# Side-chain substitutions in a minibinder against a fungal Erg28-like protein

A binder to this site on the Erg28-like protein of Agaricomycetes faced a mixed chemical problem: flexible, positively charged side chains lay beside a loop presenting both hydrophobic groups and polar backbone. Covering such a surface displaces water, whose hydrogen bonds need replacing. All structures and binding outcomes here were computed predictions, and none was measured experimentally.

Target sequence: MSGILSALIPDAPGYLPYWQLLVSVTAIINGLQNFFSMKAARKIYNNVATNEPVTPLQARTFGIWTLTSGVVRWYCAYNIHQKVVYDMTLFTYLLAFAHFSLELLVFRSAKPNPGSMSPVVVSTSSLIWMLTQYDFYVRK

Starting sequence of the 78-residue minibinder: GYDEAASELYDEALELADEIDDDAEVALRVAELVPDDADADLLAAYAQVVYQFSVEDDTPEVEEALEELRRRVEEARQ

The predicted pose of the binder on its target:
């Protein structure tokens, strides 16, 4: 029992692995929710004055992308010293940052509020954190 | 104007949707809240929010409410 529980704890130094685990679990839960409800997607893509309604298919597509990102981030929490895993995880945050920034600034499917800004803050913070700690976790 | 009214109303409709797990019921509740003396911009905002919640459920009651709101928008703009 204790051996199984200790295997669930990241064993690398620093707090970044724990952050990856937190973000990964949140992304997996949120991703799955989009298969059963459009509520989360509506809170993000919330600019109804200029936008068509969120559809169930759009919510599921957003959900599967979010779930995929969460899985990658989950692997990073336990494999953070592996360059390929670190780089893949960086790209999930870059893609999230790019997507939400474009939907806020260019396509304007979102307007700033807690629902639409939360993913921008998380992706930007995570991207900066991983870039600044690259040499610490991934030598060479 | 329209943009602000639609945004504020949609935020309120999302709060209602957290309590009512039925898009058609949310749409009908929003349509019932329309002021009798609403101007064209406010009527259009209500119509847009009702439309946002009509995508999944194609009920006759929601369709009728939406059509009535759109008719009132046209009348208010003449």
């Amino acid at each position: 029992m204790s051996g199984i529980l200790s295997a669930l704890i990241p064993d690398a130094p620093g707090y970044l692995p724990y952050w990856q685990l937190l973000v990964s679990v949140t992304a997996i839960i949120n991703g799955l929710q989009n298969f059963f409800s459009m509520k989360a997607a509506r809170k993000i893509y919330n600019n109804v004055a200029t936008n068509e309604p969120v559809t169930p298919l759009q919510a599921r597509t957003f959900g599967i992308w979010t779930l995929t990102s969460g899985v990658v981030r989950w692997y990073c929490a336990y494999n953070i010293h592996q360059k390929v895993v670190y780089d893949m995880t960086l790209f999930t945050y870059l893609l999230a940052f790019a997507h939400f920034s474009l939907e806020l600034l260019v396509f304007r499917s979102a307007k700033p509020n807690p629902g639409s800004m939360s993913p921008v803050v998380v992706s930007t913070s995570s991207l900066i954190w991983m870039l600044t700690q690259y040499d610490f976790y991934v030598r060479k | 104007g329209y943009d602000e009214a639609a945004s504020e109303l949609y935020d309120e409709a999302l709060e209602l949707a957290d309590e009512i797990d039925d898009d058609a019921e949310v749409a009908l509740r929003v349509a019932e809240l329309v002021p009798d003396d609403a101007d064209a911009d406010l009527l259009a905002a209500y119509a847009q929010v009702v439309y946002q919640f009509s995508v999944e459920d194609d009920t006759p009651e929601v369709e009728e409410a939406l059509e009535e709101l759109r008719r009132r928008v046209e009348e208010a703009r003449q």

The starting binder met the target mainly through helices 1 and 3. Each mutant was compared with the parent sequence, the best design up to that point, and its mutations were carried forward only where stated. Residues belong to the binder unless identified as the target's.

## 1. Ala17Gly and Glu56Gly

Ala17 in helix 1 made a backbone hydrogen bond to target Lys39, while Glu56 in helix 3 rested against target Met38 and Pro56. With both changed to glycine, predicted affinity was higher, and this mutant became the parent sequence. Gly17 kept the hydrogen bond, Gly56 only grazed target Pro56, and Gln48 gained packing against target Val48. Removing a carboxylate from nonpolar surroundings may have helped, although neither mutation was tested alone.

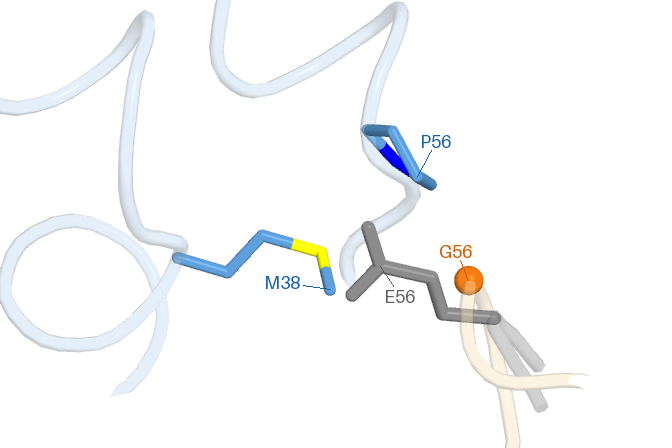
Glu56Gly beside target Met38 and Pro56, with the old side chain in gray, the new residue in orange and target residues in blue. Only one of the repeated predictions is pictured each time, with dashes for its possible hydrogen bonds; the description keeps to bonds found in a majority of the models.

## 2. Tyr10Phe

Tyr10 in helix 1, which lay against target Asn46 and Val48, was stripped of its hydroxyl. Computed binding went down. Phenylalanine retained those neighbors and also touched target Arg42, but Gln48 lost its packing against target Val48 and Asn51. The hydroxyl may have helped to seat the ring on this partly polar surface.

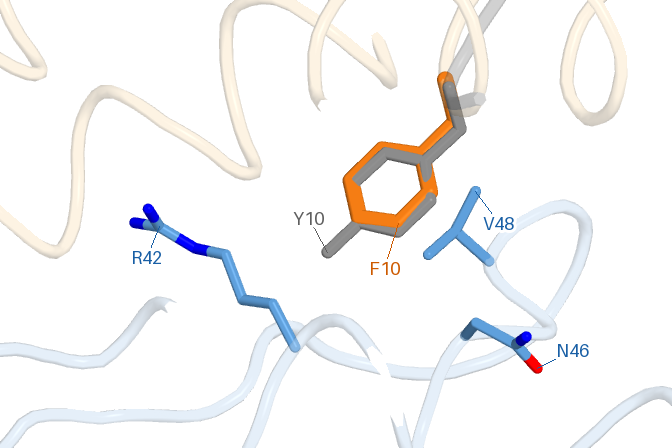
Tyr10Phe with target Arg42, Asn46 and Val48.

## 3. Ala45Tyr and Tyr51Leu

Both mutations lay in helix 3, where Ala45 had no persistent target partner and Tyr51 leaned on target Pro53. The mutant ranked worse. Tyr45 reached target Val48 and Ala49, Leu51 still met target Pro53, and Tyr10 and Gln52 gained hydrogen bonds to the target backbone. Gln48, however, lost its bond to the backbone of target Val48. These mixed changes did not readily explain the decline.

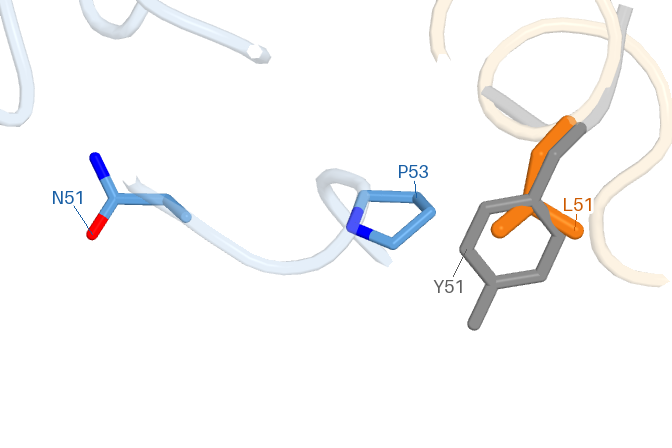
Tyr51Leu near target Asn51 and Pro53.

## 4. Asp11Glu, Gly17Ala and Gln48Gly

In helix 1, Asp11 formed a salt bridge with target Lys111, and the Gly17 backbone bonded to target Lys39. Gln48 in helix 3 engaged target Val48 and Asn51 through packing and hydrogen bonds. Together the mutations were predicted to be damaging. Glu11 hydrogen-bonded to target Asn113 instead, Ala17 kept the backbone bond, and Gly48 scarcely reached target Val48. Loss of the salt bridge or of the glutamine contacts could have contributed.

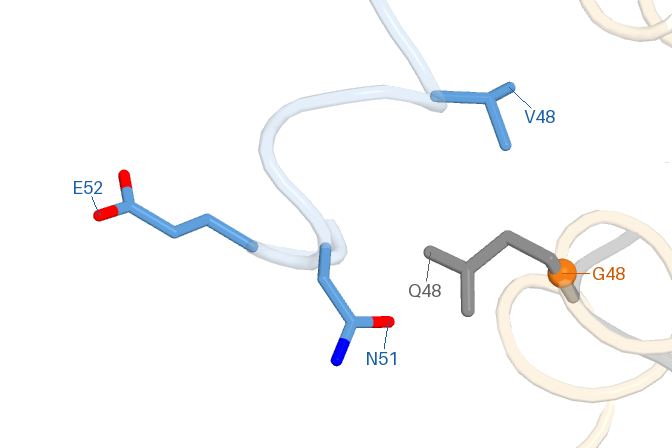
Gln48Gly with target Val48, Asn51 and Glu52.

## 5. Tyr10Gly

Glycine removed the Tyr10 ring that covered target Asn46 and Val48. Predicted affinity was lower. Only a glancing contact with target Val48 remained at this position, while Leu14 parted from target Lys43 and Gln48 from target Asn51. New contacts by Ala6 and Gln52 apparently could not replace the ring, and glycine may also have loosened helix 1.

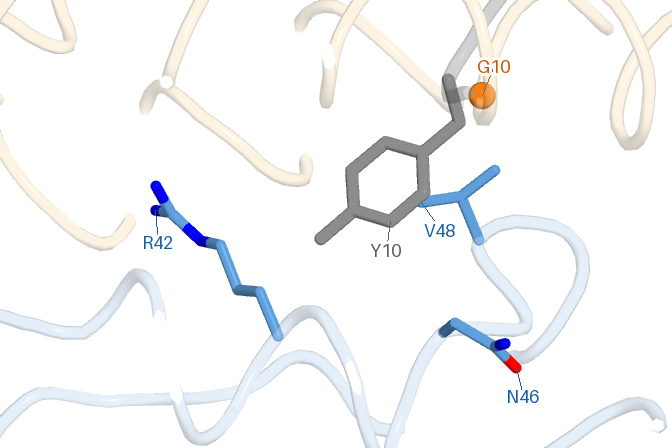
Tyr10Gly beside target Arg42, Asn46 and Val48.

## 6. Tyr10Glu

An acidic side chain next replaced Tyr10 against target Asn46 and Val48. Computed binding went down sharply. Yet Glu10 kept that packing, hydrogen-bonded to the backbone of target Val48 and formed a salt bridge with target Lys111. The contacts alone did not explain the loss; plausibly, the cost of dehydrating a carboxylate and giving up an aromatic face outweighed the new bonds.

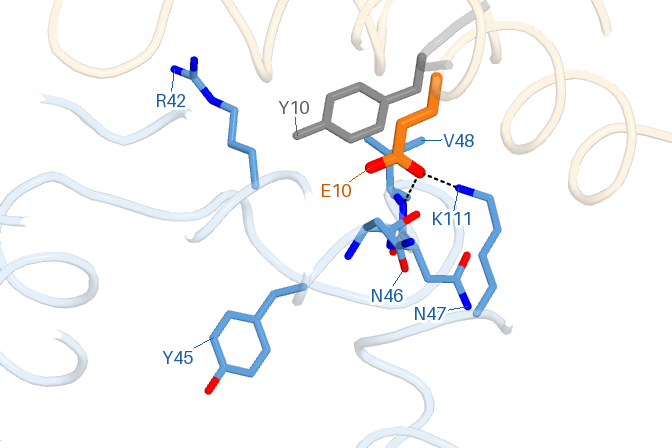
Tyr10Glu among target Arg42, Tyr45, Asn46, Asn47, Val48 and Lys111.

## 7. Ala45Leu

Ala45, which made no lasting contact with the target, was enlarged to leucine. This mutant ranked worse than the parent sequence. Leu45 found no stable partner either, and hydrogen bonds from Gln48 to target Asn51 and from the Gln52 backbone to target Arg42 disappeared. The added bulk may have disturbed the seating of helix 3.

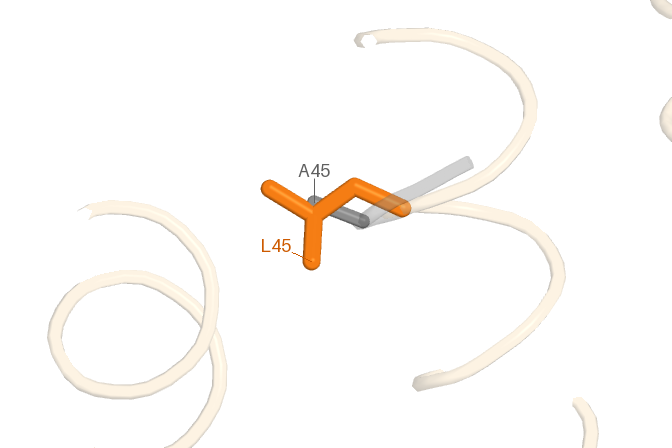
Ala45Leu, with no target residue near enough to be drawn.

## 8. Gln48Gly and Val62Leu

Gln48 packed and hydrogen-bonded against target Val48 and Asn51, whereas Val62 in helix 4 had no regular target contact. Mutating both was predicted to be severely damaging. The binder could no longer be placed reliably on the target, so no new contacts could be assigned. Gln48Gly had also featured in mutant 4, suggesting that glycine suited this helical position poorly, but its effect was never isolated.

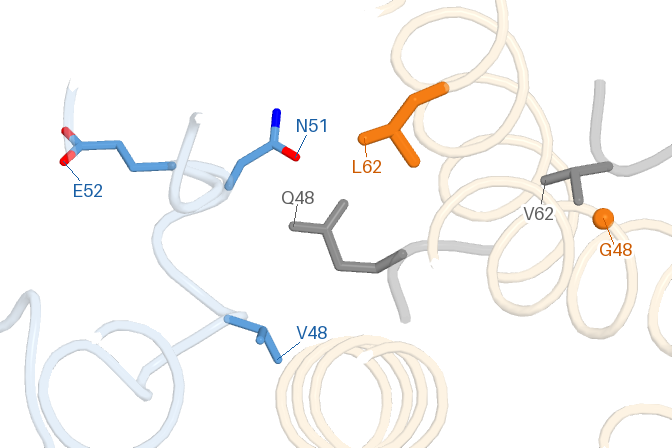
Gln48Gly and Val62Leu, superimposed on the earlier design's pose, with target Val48, Asn51 and Glu52.

## 9. Leu14Ile and Ile20Asn

Leu14 in helix 1 lay across target Arg42 and Lys43, and Ile20 in the following loop brushed target Lys39. The double mutant had lower predicted affinity. Both new residues kept the same neighbors, although the Gln52 backbone lost its bond to target Arg42. Branching close to the helix backbone at position 14, or lost hydrophobicity at position 20, might have been responsible.

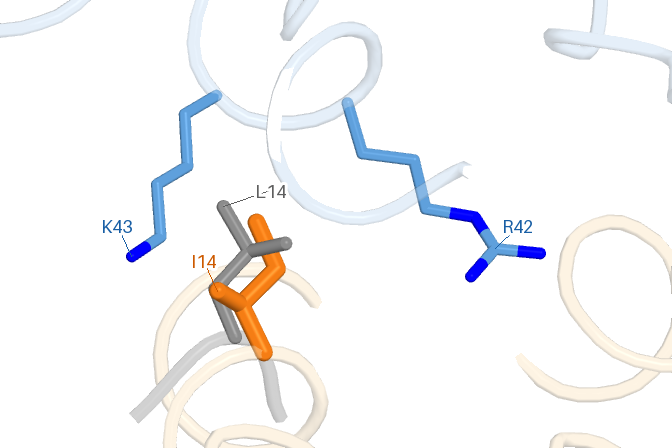
Leu14Ile against target Arg42 and Lys43.

## 10. Asp21Ala and Tyr51Asn

The loop residue Asp21 formed a salt bridge with target Lys39, and the Tyr51 ring rested on target Pro53. When both were replaced, computed binding went down. Ala21 and Asn51 made only marginal contact with those respective partners. A charge pair and an aromatic contact with proline had been removed together, and either loss could have mattered.

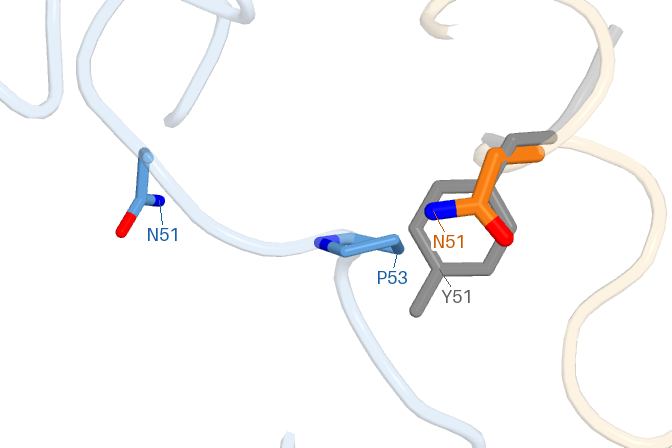
Tyr51Asn near target Asn51 and Pro53.

## 11. Val55Thr

Val55 in helix 3 contacted target Pro53 and Thr55. Exchanging one of its methyl groups for a hydroxyl was predicted to be damaging. The new threonine stayed against target Pro53 and hydrogen-bonded to the backbone of target Val54, but no longer packed against target Thr55. This patch seemed to prefer a nonpolar side chain, perhaps because the bond did not repay dehydration of the hydroxyl.

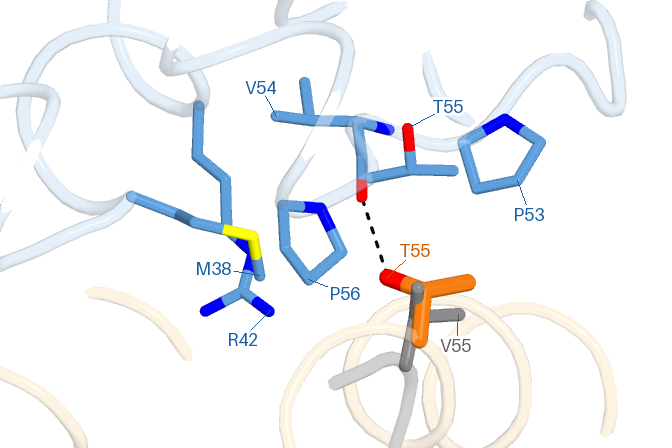
Val55Thr with target Met38, Arg42, Pro53, Val54, Thr55 and Pro56.

## 12. Ile20Val and Val55Leu

Ile20, at the fringe of target Lys39, was shortened, and Val55, against target Pro53 and Thr55, was lengthened. The pair was predicted to be tolerated, ranking about level with the parent sequence, and was not retained. Val20 remained peripheral, and Leu55 kept only target Pro53. Gln52 gained contacts with target Val54 but lost its backbone bond to target Arg42, while Leu14 and Gln48 lost some packing. Gains and losses may have cancelled.

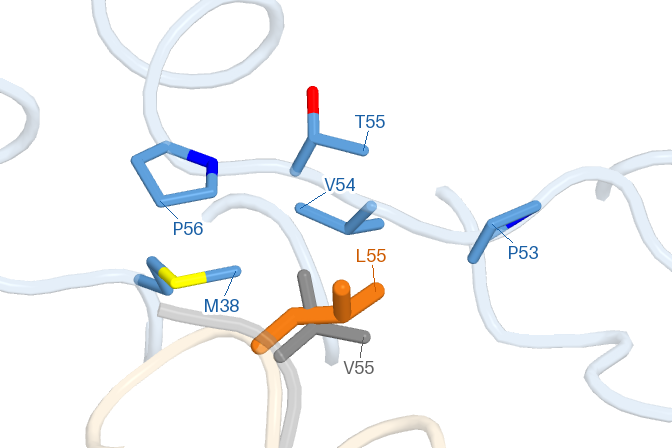
Val55Leu with target Met38, Pro53, Val54, Thr55 and Pro56.

## 13. Phe53Trp

Phe53 in helix 3, which lay against target Arg42, was replaced with tryptophan. The mutation was predicted to be advantageous and entered the parent sequence. Trp53 kept the same partner, Tyr10 gained a hydrogen bond to that arginine's backbone, and Ala6 met target Val48, although Gln48 lost its hydrogen bonds and Gln52 its packing against target Val48. The larger, electron-rich indole probably offered a better surface for the positively charged arginine.

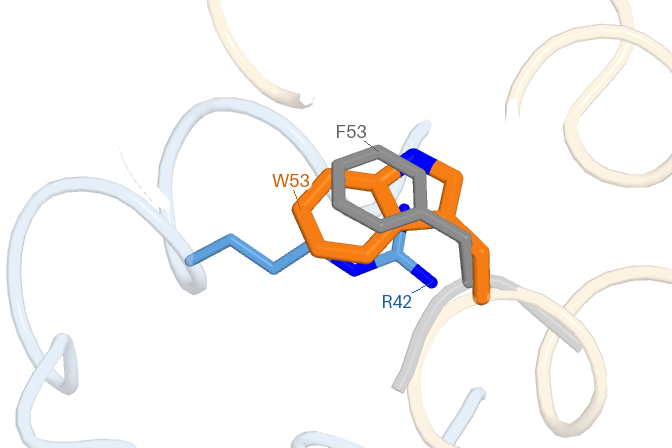
Phe53Trp beside target Arg42.

## 14. Ser7Asp and Trp53Phe

Ser7 in helix 1, hydrogen-bonded to target Lys111, became aspartate, while Trp53 over target Arg42 reverted to phenylalanine. Predicted affinity was much lower. Despite its complementary charge, Asp7 hardly contacted the lysine, and the Ala6 and Tyr10 contacts gained in mutant 13 vanished. The reversion presumably explained part of the decline, but its size suggested an additional penalty from aspartate.

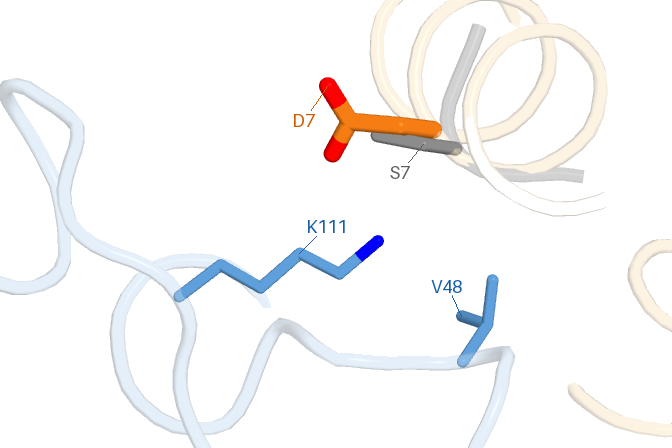
Ser7Asp near target Val48 and Lys111.

## 15. Ala6Leu

Leucine replaced Ala6 in helix 1, whose methyl group sat against target Val48. The mutant ranked far worse. Leu6 touched the same valine without acquiring another partner, and Gln48 lost its packing against target Asn51. So small a change in contacts did not account for the result, though a bulky residue may have hindered the close approach of helix 1.

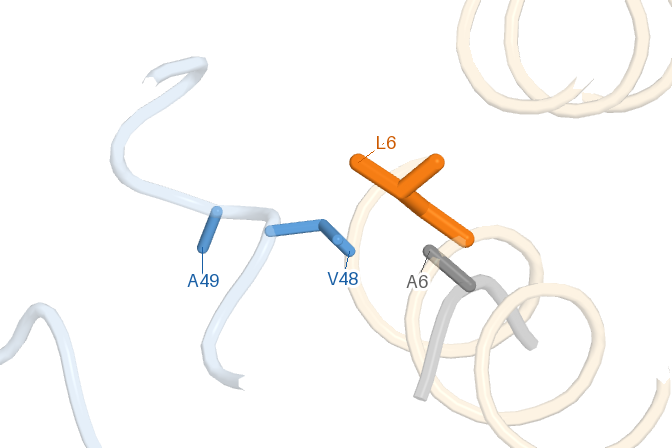
Ala6Leu beside target Val48 and Ala49.

## 16. Ala45Ile

Ala45, still without a consistent target contact, was changed to isoleucine. Computed binding went down. Ile45 did not engage the target, while Ala6 separated from target Val48 and Ser7 lost its bond to target Lys111. As with leucine here, extra bulk seemed to act indirectly, possibly by altering how the binder's helices fitted together.

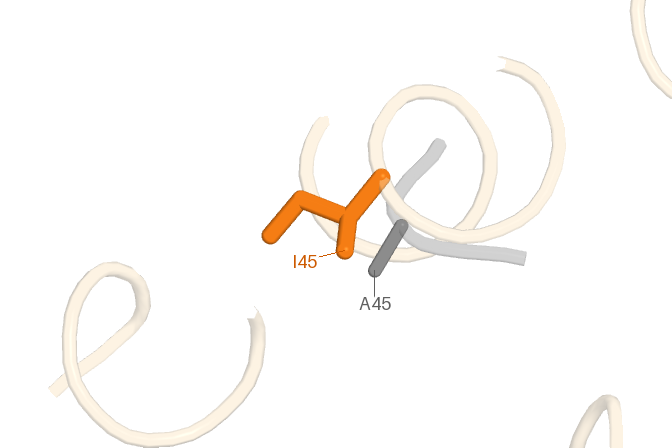
Ala45Ile, with no target residue within drawing distance.

## 17. Val49Ile, Gln52Arg and Val55Leu

In helix 3, Val49 lacked a stable target contact, Gln52 touched target Pro53 and bonded through its backbone to target Arg42, and Val55 met target Pro53 and Thr55. Computed binding went up for the triple mutant, which became the parent sequence.

Arg52 preserved the glutamine's contacts, packed against target Val48 and hydrogen-bonded to the backbone of target Val48 and Thr50. Ile49 only skimmed target Val48, and Leu55 rested on target Pro53, while Gln48 and Tyr51 lost packing. Arginine's long reach and hydrogen-bond donors suit exposed loop carbonyls, offering a plausible explanation, but the contributions of the three mutations were not separated.

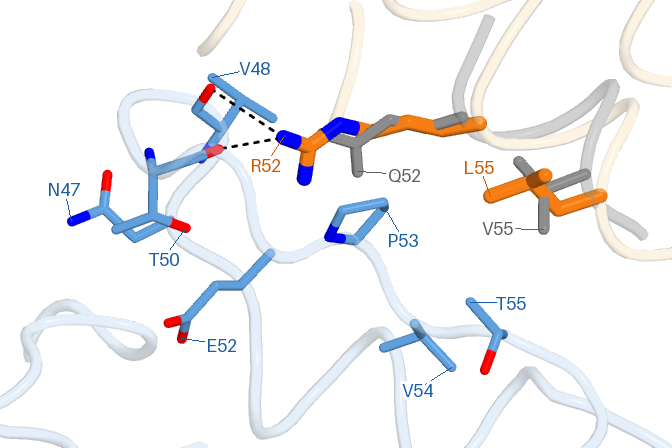
Gln52Arg and Val55Leu with target Asn47, Val48, Thr50 and Glu52 through Thr55.

## 18. Tyr10Trp

Tyr10, now packed against target Arg42, Asn46 and Val48 and hydrogen-bonded to the arginine's backbone, was enlarged to tryptophan. Predicted affinity was lower. Trp10 reproduced all of these interactions, so the contacts gave no explanation. Together with the phenylalanine, glycine and glutamate mutants, this suggested that the site preferred tyrosine's particular combination of size and polarity.

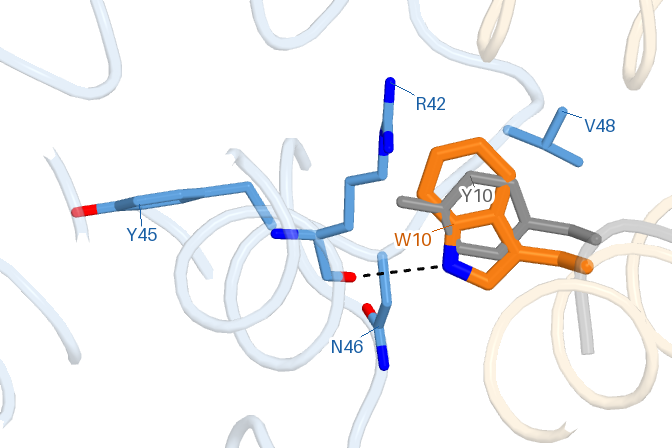
Tyr10Trp with target Arg42, Tyr45, Asn46 and Val48.

## The final design and the preferences of the site

Mutant 17 was the best design overall and ranked far better than the starting binder. It carried Ala17Gly, Val49Ile, Gln52Arg, Phe53Trp, Val55Leu and Glu56Gly, and its interface was predicted with confidence.

Final sequence: GYDEAASELYDEALELGDEIDDDAEVALRVAELVPDDADADLLAAYAQIVYRWSLGDDTPEVEEALEELRRRVEEARQ

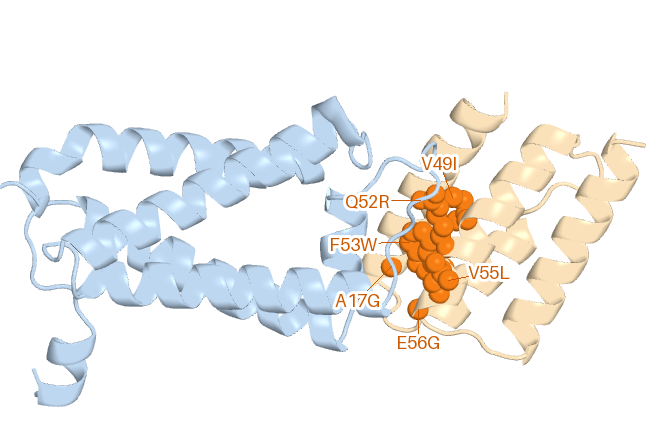
The final complex, with the target in pale blue, the binder in pale orange and side chains differing from the start as orange spheres.

The predictions favored a binder that surrounded target Arg42 with tyrosine at position 10, leucine at 14 and tryptophan at 53. Asp18, Asp21 and Asp23 supplied complementary charges to target Lys43, Lys39 and Arg42, respectively, though none was tested alone. Along the target loop, the favored arrangement was a small alanine at 6, arginine at 52 bonding to the backbone, and a nonpolar residue at 55 against target Pro53. Serine at 7 provided a neutral partner for target Lys111.

The predictions disfavored bulk at positions 6 and 45, every tested replacement of Tyr10, threonine at 55, and combinations containing aspartate at 7 or glycine at 48. They also argued against adding acids simply because the site was basic: at position 10, trading the aromatic ring for a salt bridge greatly lowered predicted affinity.